Target, a tetratricopeptide repeat protein 7 N-terminal domain-containing protein from Polyneoptera: MAGRGRSCRIESEIEKSREESNWKKVVDLAEQLKLRSPDCECLANFLIGEGKLESFLEEFPPIDANISKARTGLTEAKRYLLSTANEQGRKAGVVLDANLLLGKLHYAMGMYEDSLNYYSQAELQTLTEKQLPSRGLRIVAESYAIKGKWKYRHSN

Starting binder, an 80-residue minibinder: NDDDDEEEKREEIALEELRKAINFVKPQIKILEKKAKSKKEKKQIKKLKNKIKKFAVRVLSENGMISEKKINKVLDKLDE

Co-folded model of the target and the binder:
Amino acid sequence: MAGRGRSCRIESEIEKSREESNWKKVVDLAEQLKLRSPDCECLANFLIGEGKLESFLEEFPPIDANISKARTGLTEAKRYLLSTANEQGRKAGVVLDANLLLGKLHYAMGMYEDSLNYYSQAELQTLTEKQLPSRGLRIVAESYAIKGKWKYRHSN
Amino acid sequence: NDDDDEEEKREEIALEELRKAINFVKPQIKILEKKAKSKKEKKQIKKLKNKIKKFAVRVLSENGMISEKKINKVLDKLDE
Repeated sequence: MAGRGRSCRIESEIEKSREESNWKKVVDLAEQLKLRSPDCECLANFLIGEGKLESFLEEFPPIDANISKARTGLTEAKRYLLSTANEQGRKAGVVLDANLLLGKLHYAMGMYEDSLNYYSQAELQTLTEKQLPSRGLRIVAESYAIKGKWKYRHSN
Repeated sequence: NDDDDEEEKREEIALEELRKAINFVKPQIKILEKKAKSKKEKKQIKKLKNKIKKFAVRVLSENGMISEKKINKVLDKLDE
């Protein structure tokens, strides 16, 4: 009873924090969600990974000059997102977003082939047939920009 | 010149991917704009468009790969 009420309030506060791009708060709240609601572990891990990635990218934008920093600084975000890019993440409804964010994460790390592989696993063309929330629209648009850059560099 | 033609082909390949993104998000953003009732909701949609534009420019113009003018010509369609 109390955990359910707190979980609903925590989830609402997480969504508000995501809308405000307060990514450090998203991580803190997602860690609380994980402790209070074991059934939400996969969702919480996704949110922790998202928050760590986006927080890092605010300080170190995904440009070539920051690749070395990203390869070390995104290790934790990568671990959390990878833990949800699977069947458990599919059941929790986060696997598509996790694959899109792993694509962005690997782009930031300068791992362009891996980036595209994650975008392929997210099945980007299939996503264009779906109505997505604002965050999904943003991530999909970003993935196409990354795909375009890679095609520019490797067109045959 | 052949080198200039190849660069223009690579630029068009990249910009076509960006057009796919715009074609996908634009109709859904229009729906969000029509449903937005509060100033906060309208501001969030503006932030969404700006985040898309900023990211696309950063990625596609890095090291002078594609001029910002060409990229913005595609991105301007998001506001039409």

The site centres on the target helix running through R138, A141, Y144, G148 and Y152, flanked by target P61–D64 and L127–L132. The binder covers it with two helices and the loop after the second. All structures are computed, and each mutation's effect is inferred from those predictions rather than measured.

Mutations are always in the binder. Each mutant is made from and compared with the reference, the best design so far, initially the starting binder.

## Mutant 1

Q: Is the binder predicted to bind the target better with L48F?

A: No, worse. In helix 2, L48 rests against target S134 and R138. Phenylalanine keeps both and also reaches target L137, but the rigid ring may fit less comfortably than leucine. L48 stays.

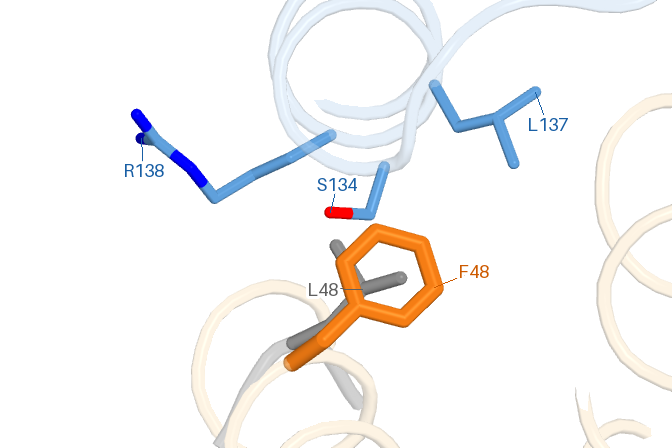
L48F beside target S134, L137 and R138, with the old side chain gray, the new one orange and target residues blue. Throughout, dashed lines are the polar contacts of just the one model drawn; the text goes by what most predictions agree on, which may be fewer bonds.

## Mutant 2

Q: Is I13A expected to compromise recognition of the target?

A: No, predicted recognition improves. In helix 1, I13 lies against target K151, which alanine only grazes. The contacts do not explain the gain, though alanine favors helices and takes hydrophobic bulk away from a charged neighbour. This mutant becomes the reference.

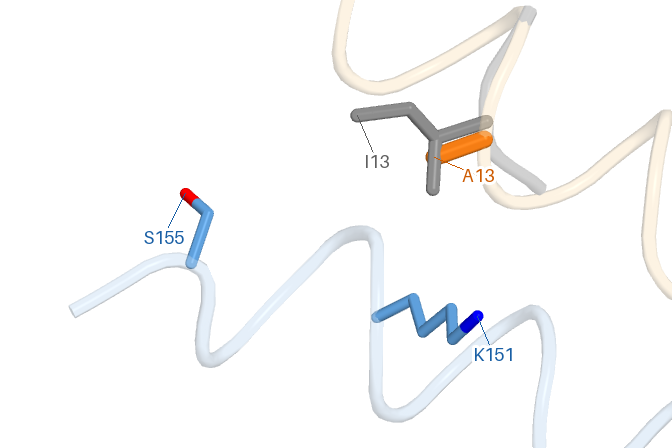
I13A near target K151 and S155.

## Mutant 3

Q: Could A21G+E62D+M65A weaken the interaction with the target?

A: Unlikely; it is predicted to strengthen it. In helix 1, G21 gives up alanine's packing on target A141 and Y144. In the loop, D62 trades a salt bridge with target K149 for a backbone hydrogen bond to it. A65 leaves target K149 but adds a backbone hydrogen bond to target Y152.

Binder L18 and F55 also reach target A145, and binder V59 gains a backbone hydrogen bond to target K149. Smaller side chains may let the binder settle closer, though no single mutation can be credited. All three join the reference.

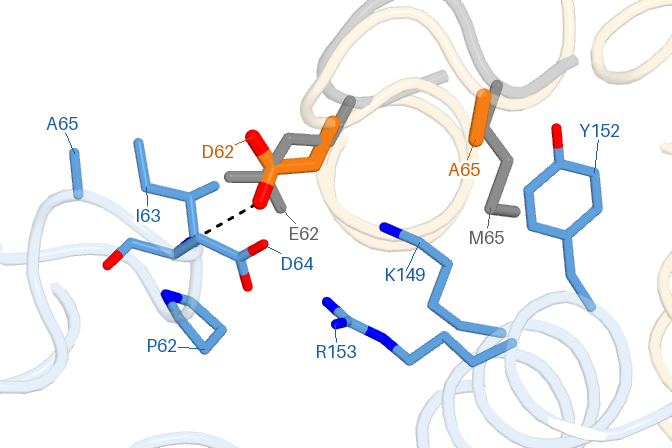
E62D and M65A near target I63, D64, K149 and Y152.

## Mutant 4

Q: Say we engineered E17D+Q28L+L48Y into the binder. Gain, loss, or no real change in predicted binding?

A: A large loss. In helix 1, E17 forms salt bridges with target K147 and K151, and the shorter aspartate keeps only the latter. Leucine cannot replace Q28's hydrogen bonds to the backbone of target K130 and L132. Y48 gains a hydrogen bond to the backbone of target E19, but again puts a ring where phenylalanine fared poorly. Any of these could contribute, and none is kept.

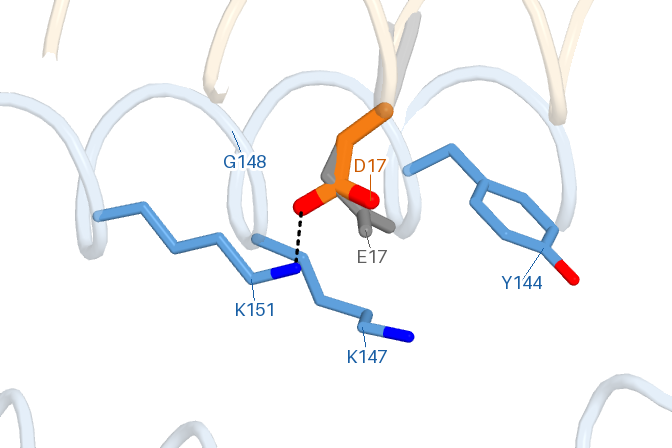
E17D beside target K147, G148 and K151.

## Mutant 5

Q: Is the E7D variant predicted to bind more tightly than the reference?

A: No, predicted binding is essentially unchanged. Early in helix 1, E7 touches and hydrogen-bonds to target Y152, while aspartate makes no lasting contact. That bond appears dispensable. The reference stands.

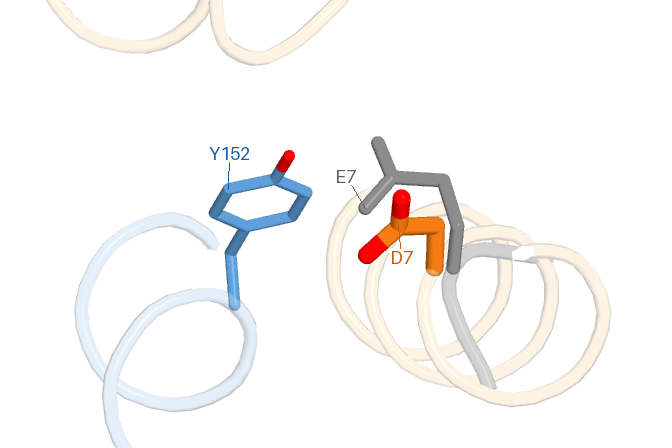
E7D near target Y152.

## Mutant 6

Q: Does R58M enhance modelled binding to the target?

A: No, it is unaltered. In helix 2, R58 leans on target P61 and I63. Methionine does the same and adds target P62, suggesting that this nonpolar patch has no need of arginine's charge. R58 stays.

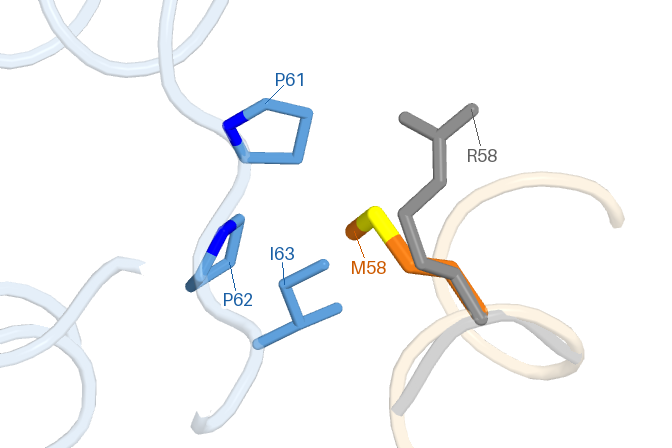
R58M against target P61, P62 and I63.

## Mutant 7

Q: Is the binder predicted to bind better with A14G+A56G+D62E?

A: No, far worse. In helix 1, G14 loses most of alanine's contact with target G148. Position 56 in helix 2 only brushes target A145 either way. E62 regains the salt bridge with target K149 but loses the backbone hydrogen bond. Two more glycines may destabilize the helices, or the longer acid may shift the loop; this mutant cannot separate these effects. It is dropped.

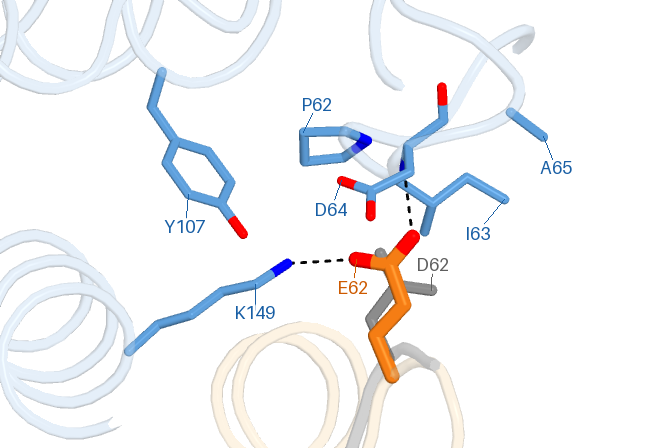
D62E near target I63, D64 and K149.

## Mutant 8

Q: Is F55D expected to compromise recognition of the target?

A: No, predicted recognition is unaffected. In helix 2, F55 spans target P62, K104, E142, A145 and I146. Aspartate keeps only target E142, an unfavorable like-charged neighbour, but forms a salt bridge with target R138. That bridge may offset the lost packing. F55 stays.

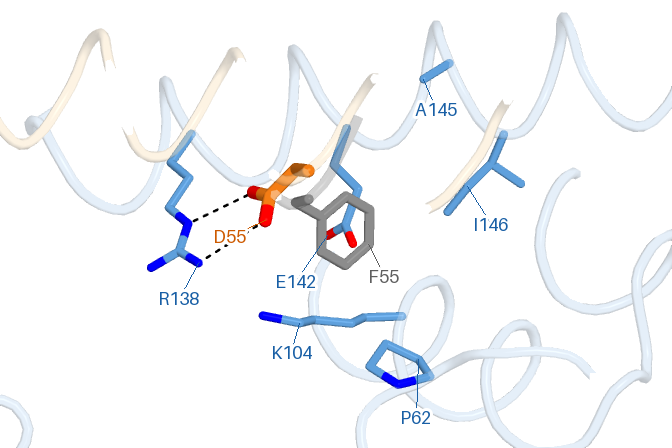
F55D among target K104, R138, E142, A145 and I146.

## Mutant 9

Q: Could V25T+K51Q+D62V weaken the interaction with the target?

A: Yes, it is predicted to weaken it greatly. In helix 1, T25 keeps valine's contact with target L137 and adds target A141, but brings a hydroxyl to a nonpolar patch. In helix 2, Q51 loses lysine's hydrogen bond to target S21. V62 loses aspartate's hydrogen bonds with target D64 and K149 and its packing on target I63. The loosened loop is a plausible cause, though unproven. None is kept.

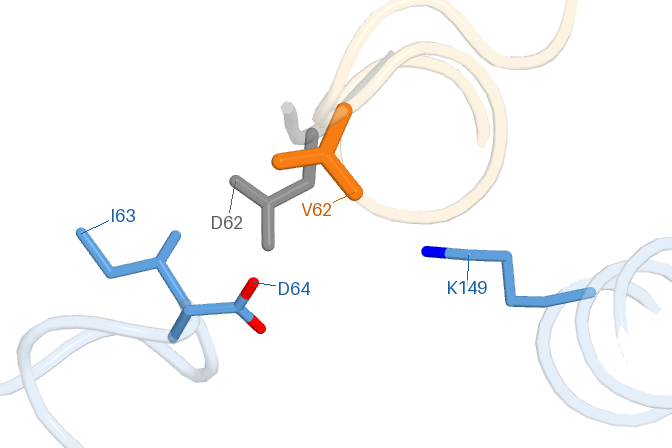
D62V near target I63, D64 and K149.

## Mutant 10

Q: Say we engineered R10I into the binder. Gain, loss, or no real change in predicted binding?

A: No real change. In helix 1, both arginine and isoleucine rest on target Y152, S155 and N156, so the charge seems unnecessary here. R10 stays.

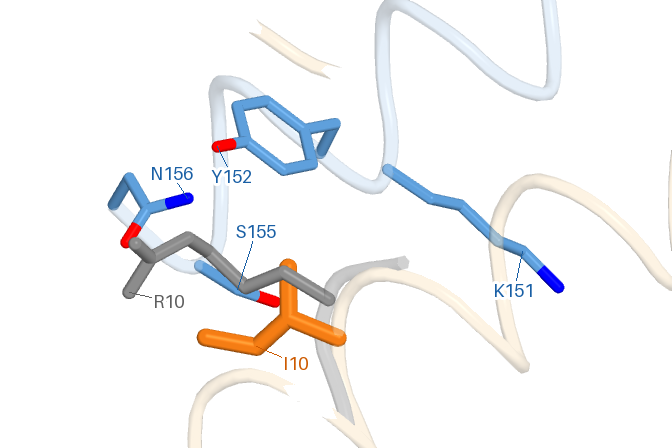
R10I beside target Y152, S155 and N156.

## Mutant 11

Q: Is the E11I variant predicted to bind more tightly than the reference?

A: No, predicted binding is essentially unchanged. Either side chain at this helix 1 position meets target Y152. Binder A65 loses its backbone hydrogen bond to that tyrosine without evident net cost. E11 stays.

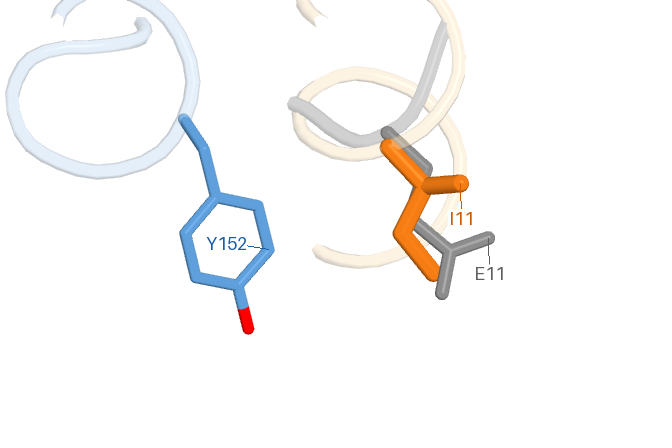
E11I against target Y152.

## Mutant 12

Q: Does F24W enhance modelled binding to the target?

A: No, it is unaltered. In helix 1, F24 nestles among target L127, T128, L132 and V140. Tryptophan keeps the last two and exchanges the others for target T126. This largely hydrophobic patch seems to accept a bigger ring without rewarding it. F24 stays.

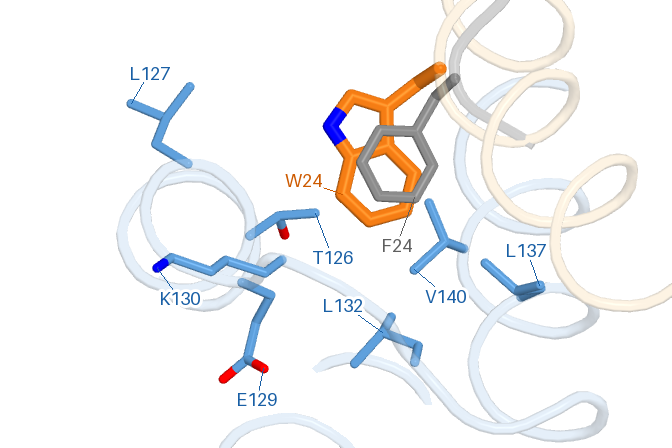
F24W among target T126, L127, L132 and V140.

## Mutant 13

Q: Is the binder predicted to bind better with R10G+I52G+R58P?

A: No, worse. G10 keeps only faint contact with target Y152 and S155. In helix 2, G52 loses isoleucine's packing on target R138 and A141, and P58 only skims target I63. Glycine and proline also tend to destabilize helices, so both packing and fold may suffer. The mutant is dropped.

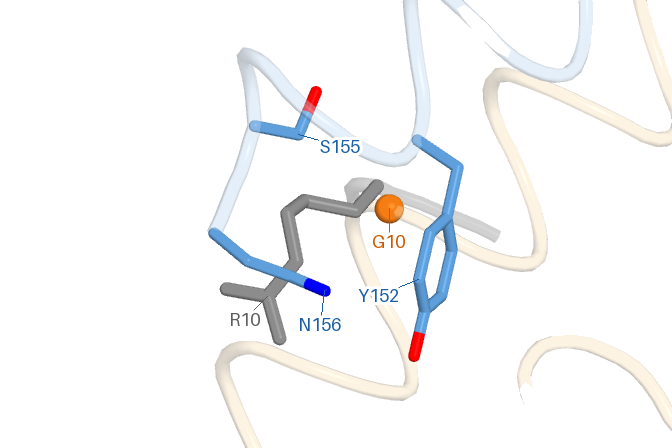
R10G near target Y152, S155 and N156.

## Mutant 14

Q: Is E6Q+E7F+I52V expected to compromise recognition of the target?

A: No, predicted recognition is unaffected. Position 6 in helix 1 hardly reaches target N156 either way. F7 touches target Y152 without glutamate's hydrogen bond. V52 preserves the contacts with target R138 and A141, so a smaller branched side chain appears sufficient. The reference stands.

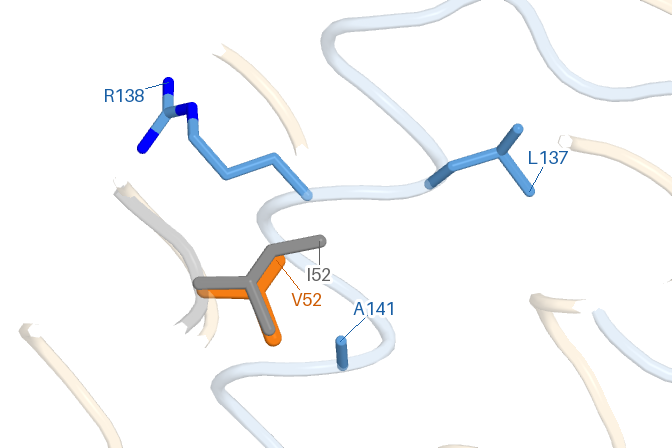
I52V beside target L137, R138 and A141.

## Mutant 15

Q: Could E7V+A14L+V25Y weaken the interaction with the target?

A: Unlikely; it is predicted to stay similar. V7 loses target Y152, while L14 reaches it and still covers target G148. Y25 contacts target A141 instead of L137, and binder F24 loses most of its partners. Gains and losses may cancel. None is kept.

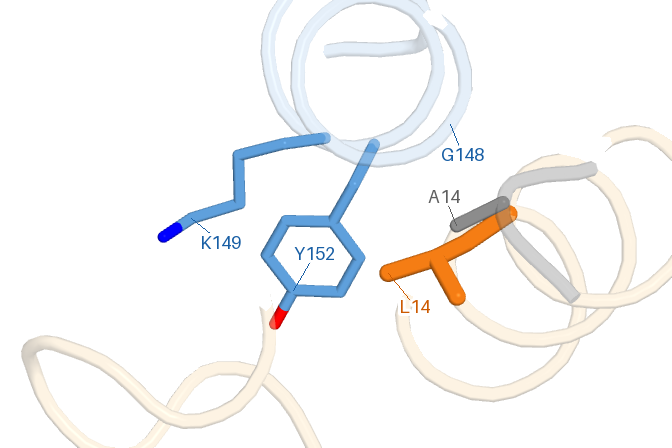
A14L near target G148 and Y152.

## Mutant 16

Q: Say we engineered L18M into the binder. Gain, loss, or no real change in predicted binding?

A: No real change. In helix 1, L18 touches target A145, whereas methionine only brushes target Y144. That leucine contact seems to add little alone. L18 stays.

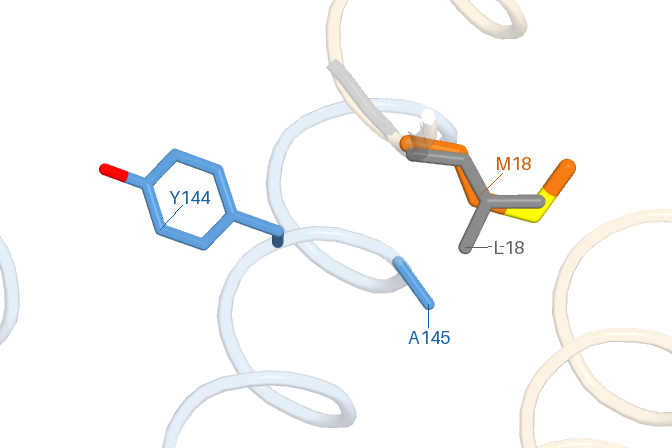
L18M near target Y144 and A145.

## Mutant 17

Q: Is the A14F variant predicted to bind more tightly than the reference?

A: No; predicted binding is weaker. Phenylalanine keeps target G148 and adds target Y152, but binder E7 loses its packing on that tyrosine, and binder N63 its packing on target D64. Leucine made the same contacts in a tolerated combination, so the ring's greater bulk or rigidity may be the problem. A14 stays.

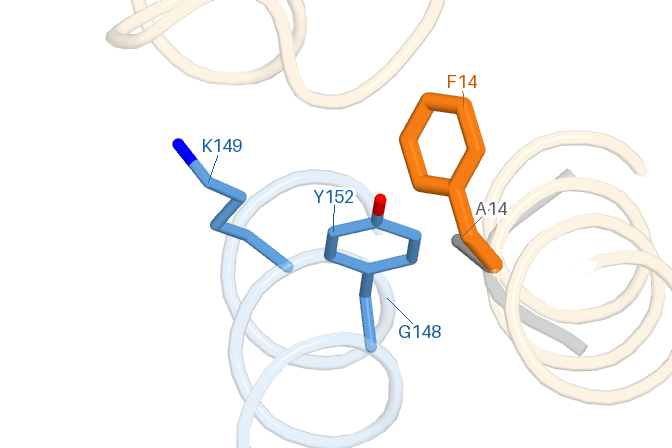
A14F against target G148 and Y152.

## Mutant 18

Q: Does E11Q+A14G+R58D enhance modelled binding to the target?

A: No, it is unaltered. Q11 still meets target Y152, G14 has only slight contact with target G148, and D58 loosens from target P61 and I63. Binder D62 also loses its backbone hydrogen bond to target K149. This tolerance suggests that neither A14G nor losing that bond alone explains mutant 7. The reference stands.

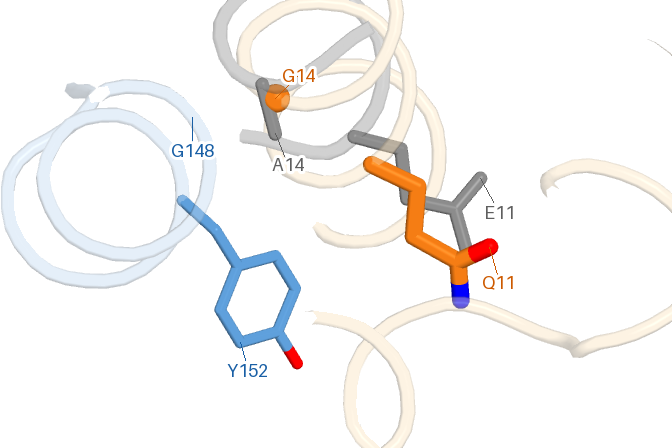
A14G and E11Q near target G148 and Y152.

## Mutant 19

Q: Is the binder predicted to bind better with A14G+K20I+F24L?

A: No, about the same. G14 again only grazes target G148. In helix 1, I20 keeps lysine's contact with target Y144 and removes a positive charge near target K151. L24 leaves phenylalanine's patch for target Y144, while binder V25 picks up target V140 and A141, perhaps compensating. None is kept.

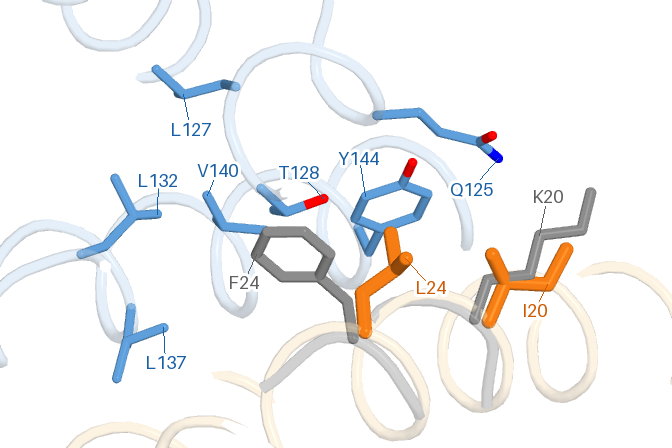
F24L and K20I near target L127, L132, V140 and Y144.

## What the target wants

The best design overall is mutant 3, which carries I13A+A21G+E62D+M65A and is predicted to bind better than the start, with a confidently modelled interface.

Final binder: NDDDDEEEKREEAALEELRKGINFVKPQIKILEKKAKSKKEKKQIKKLKNKIKKFAVRVLSDNGAISEKKINKVLDKLDE

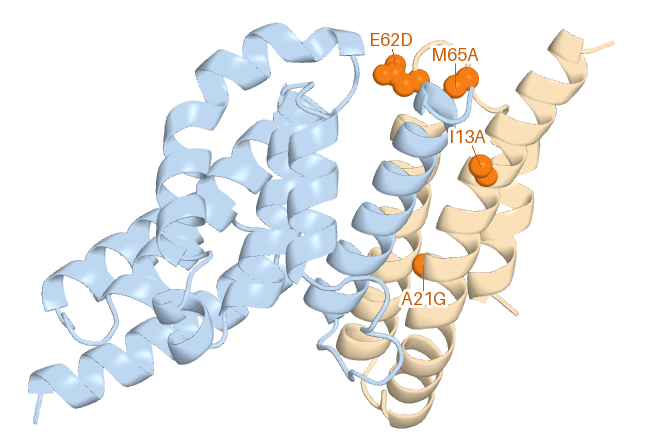
The final complex, with the target pale blue, the binder pale orange and side chains that differ from the start as orange spheres.

The predictions favor alanine at binder position 13 and, as a group, the compact G21, D62 and A65. They also favor keeping the binder's polar links: E17 with target K147 and K151, Q28 with the target's K130–L132 backbone, K51 with target S21, and D62 with target D64 and K149. Replacing these accompanied large predicted losses, though always in combinations.

For packing, the predictions favor leucine at binder 48, isoleucine or valine at 52, and a small to medium side chain at 14. Binder F24 and F55 make broad contacts yet tolerate substitution, as do positions 7, 10, 11, 18 and 58. Binder V59, L60, N63 and I66 also line the interface but remain untested.

The predictions argue against aromatic rings at binder 14 and 48, even where they add contacts, and, less certainly, against introducing several glycines or prolines into the helices at once.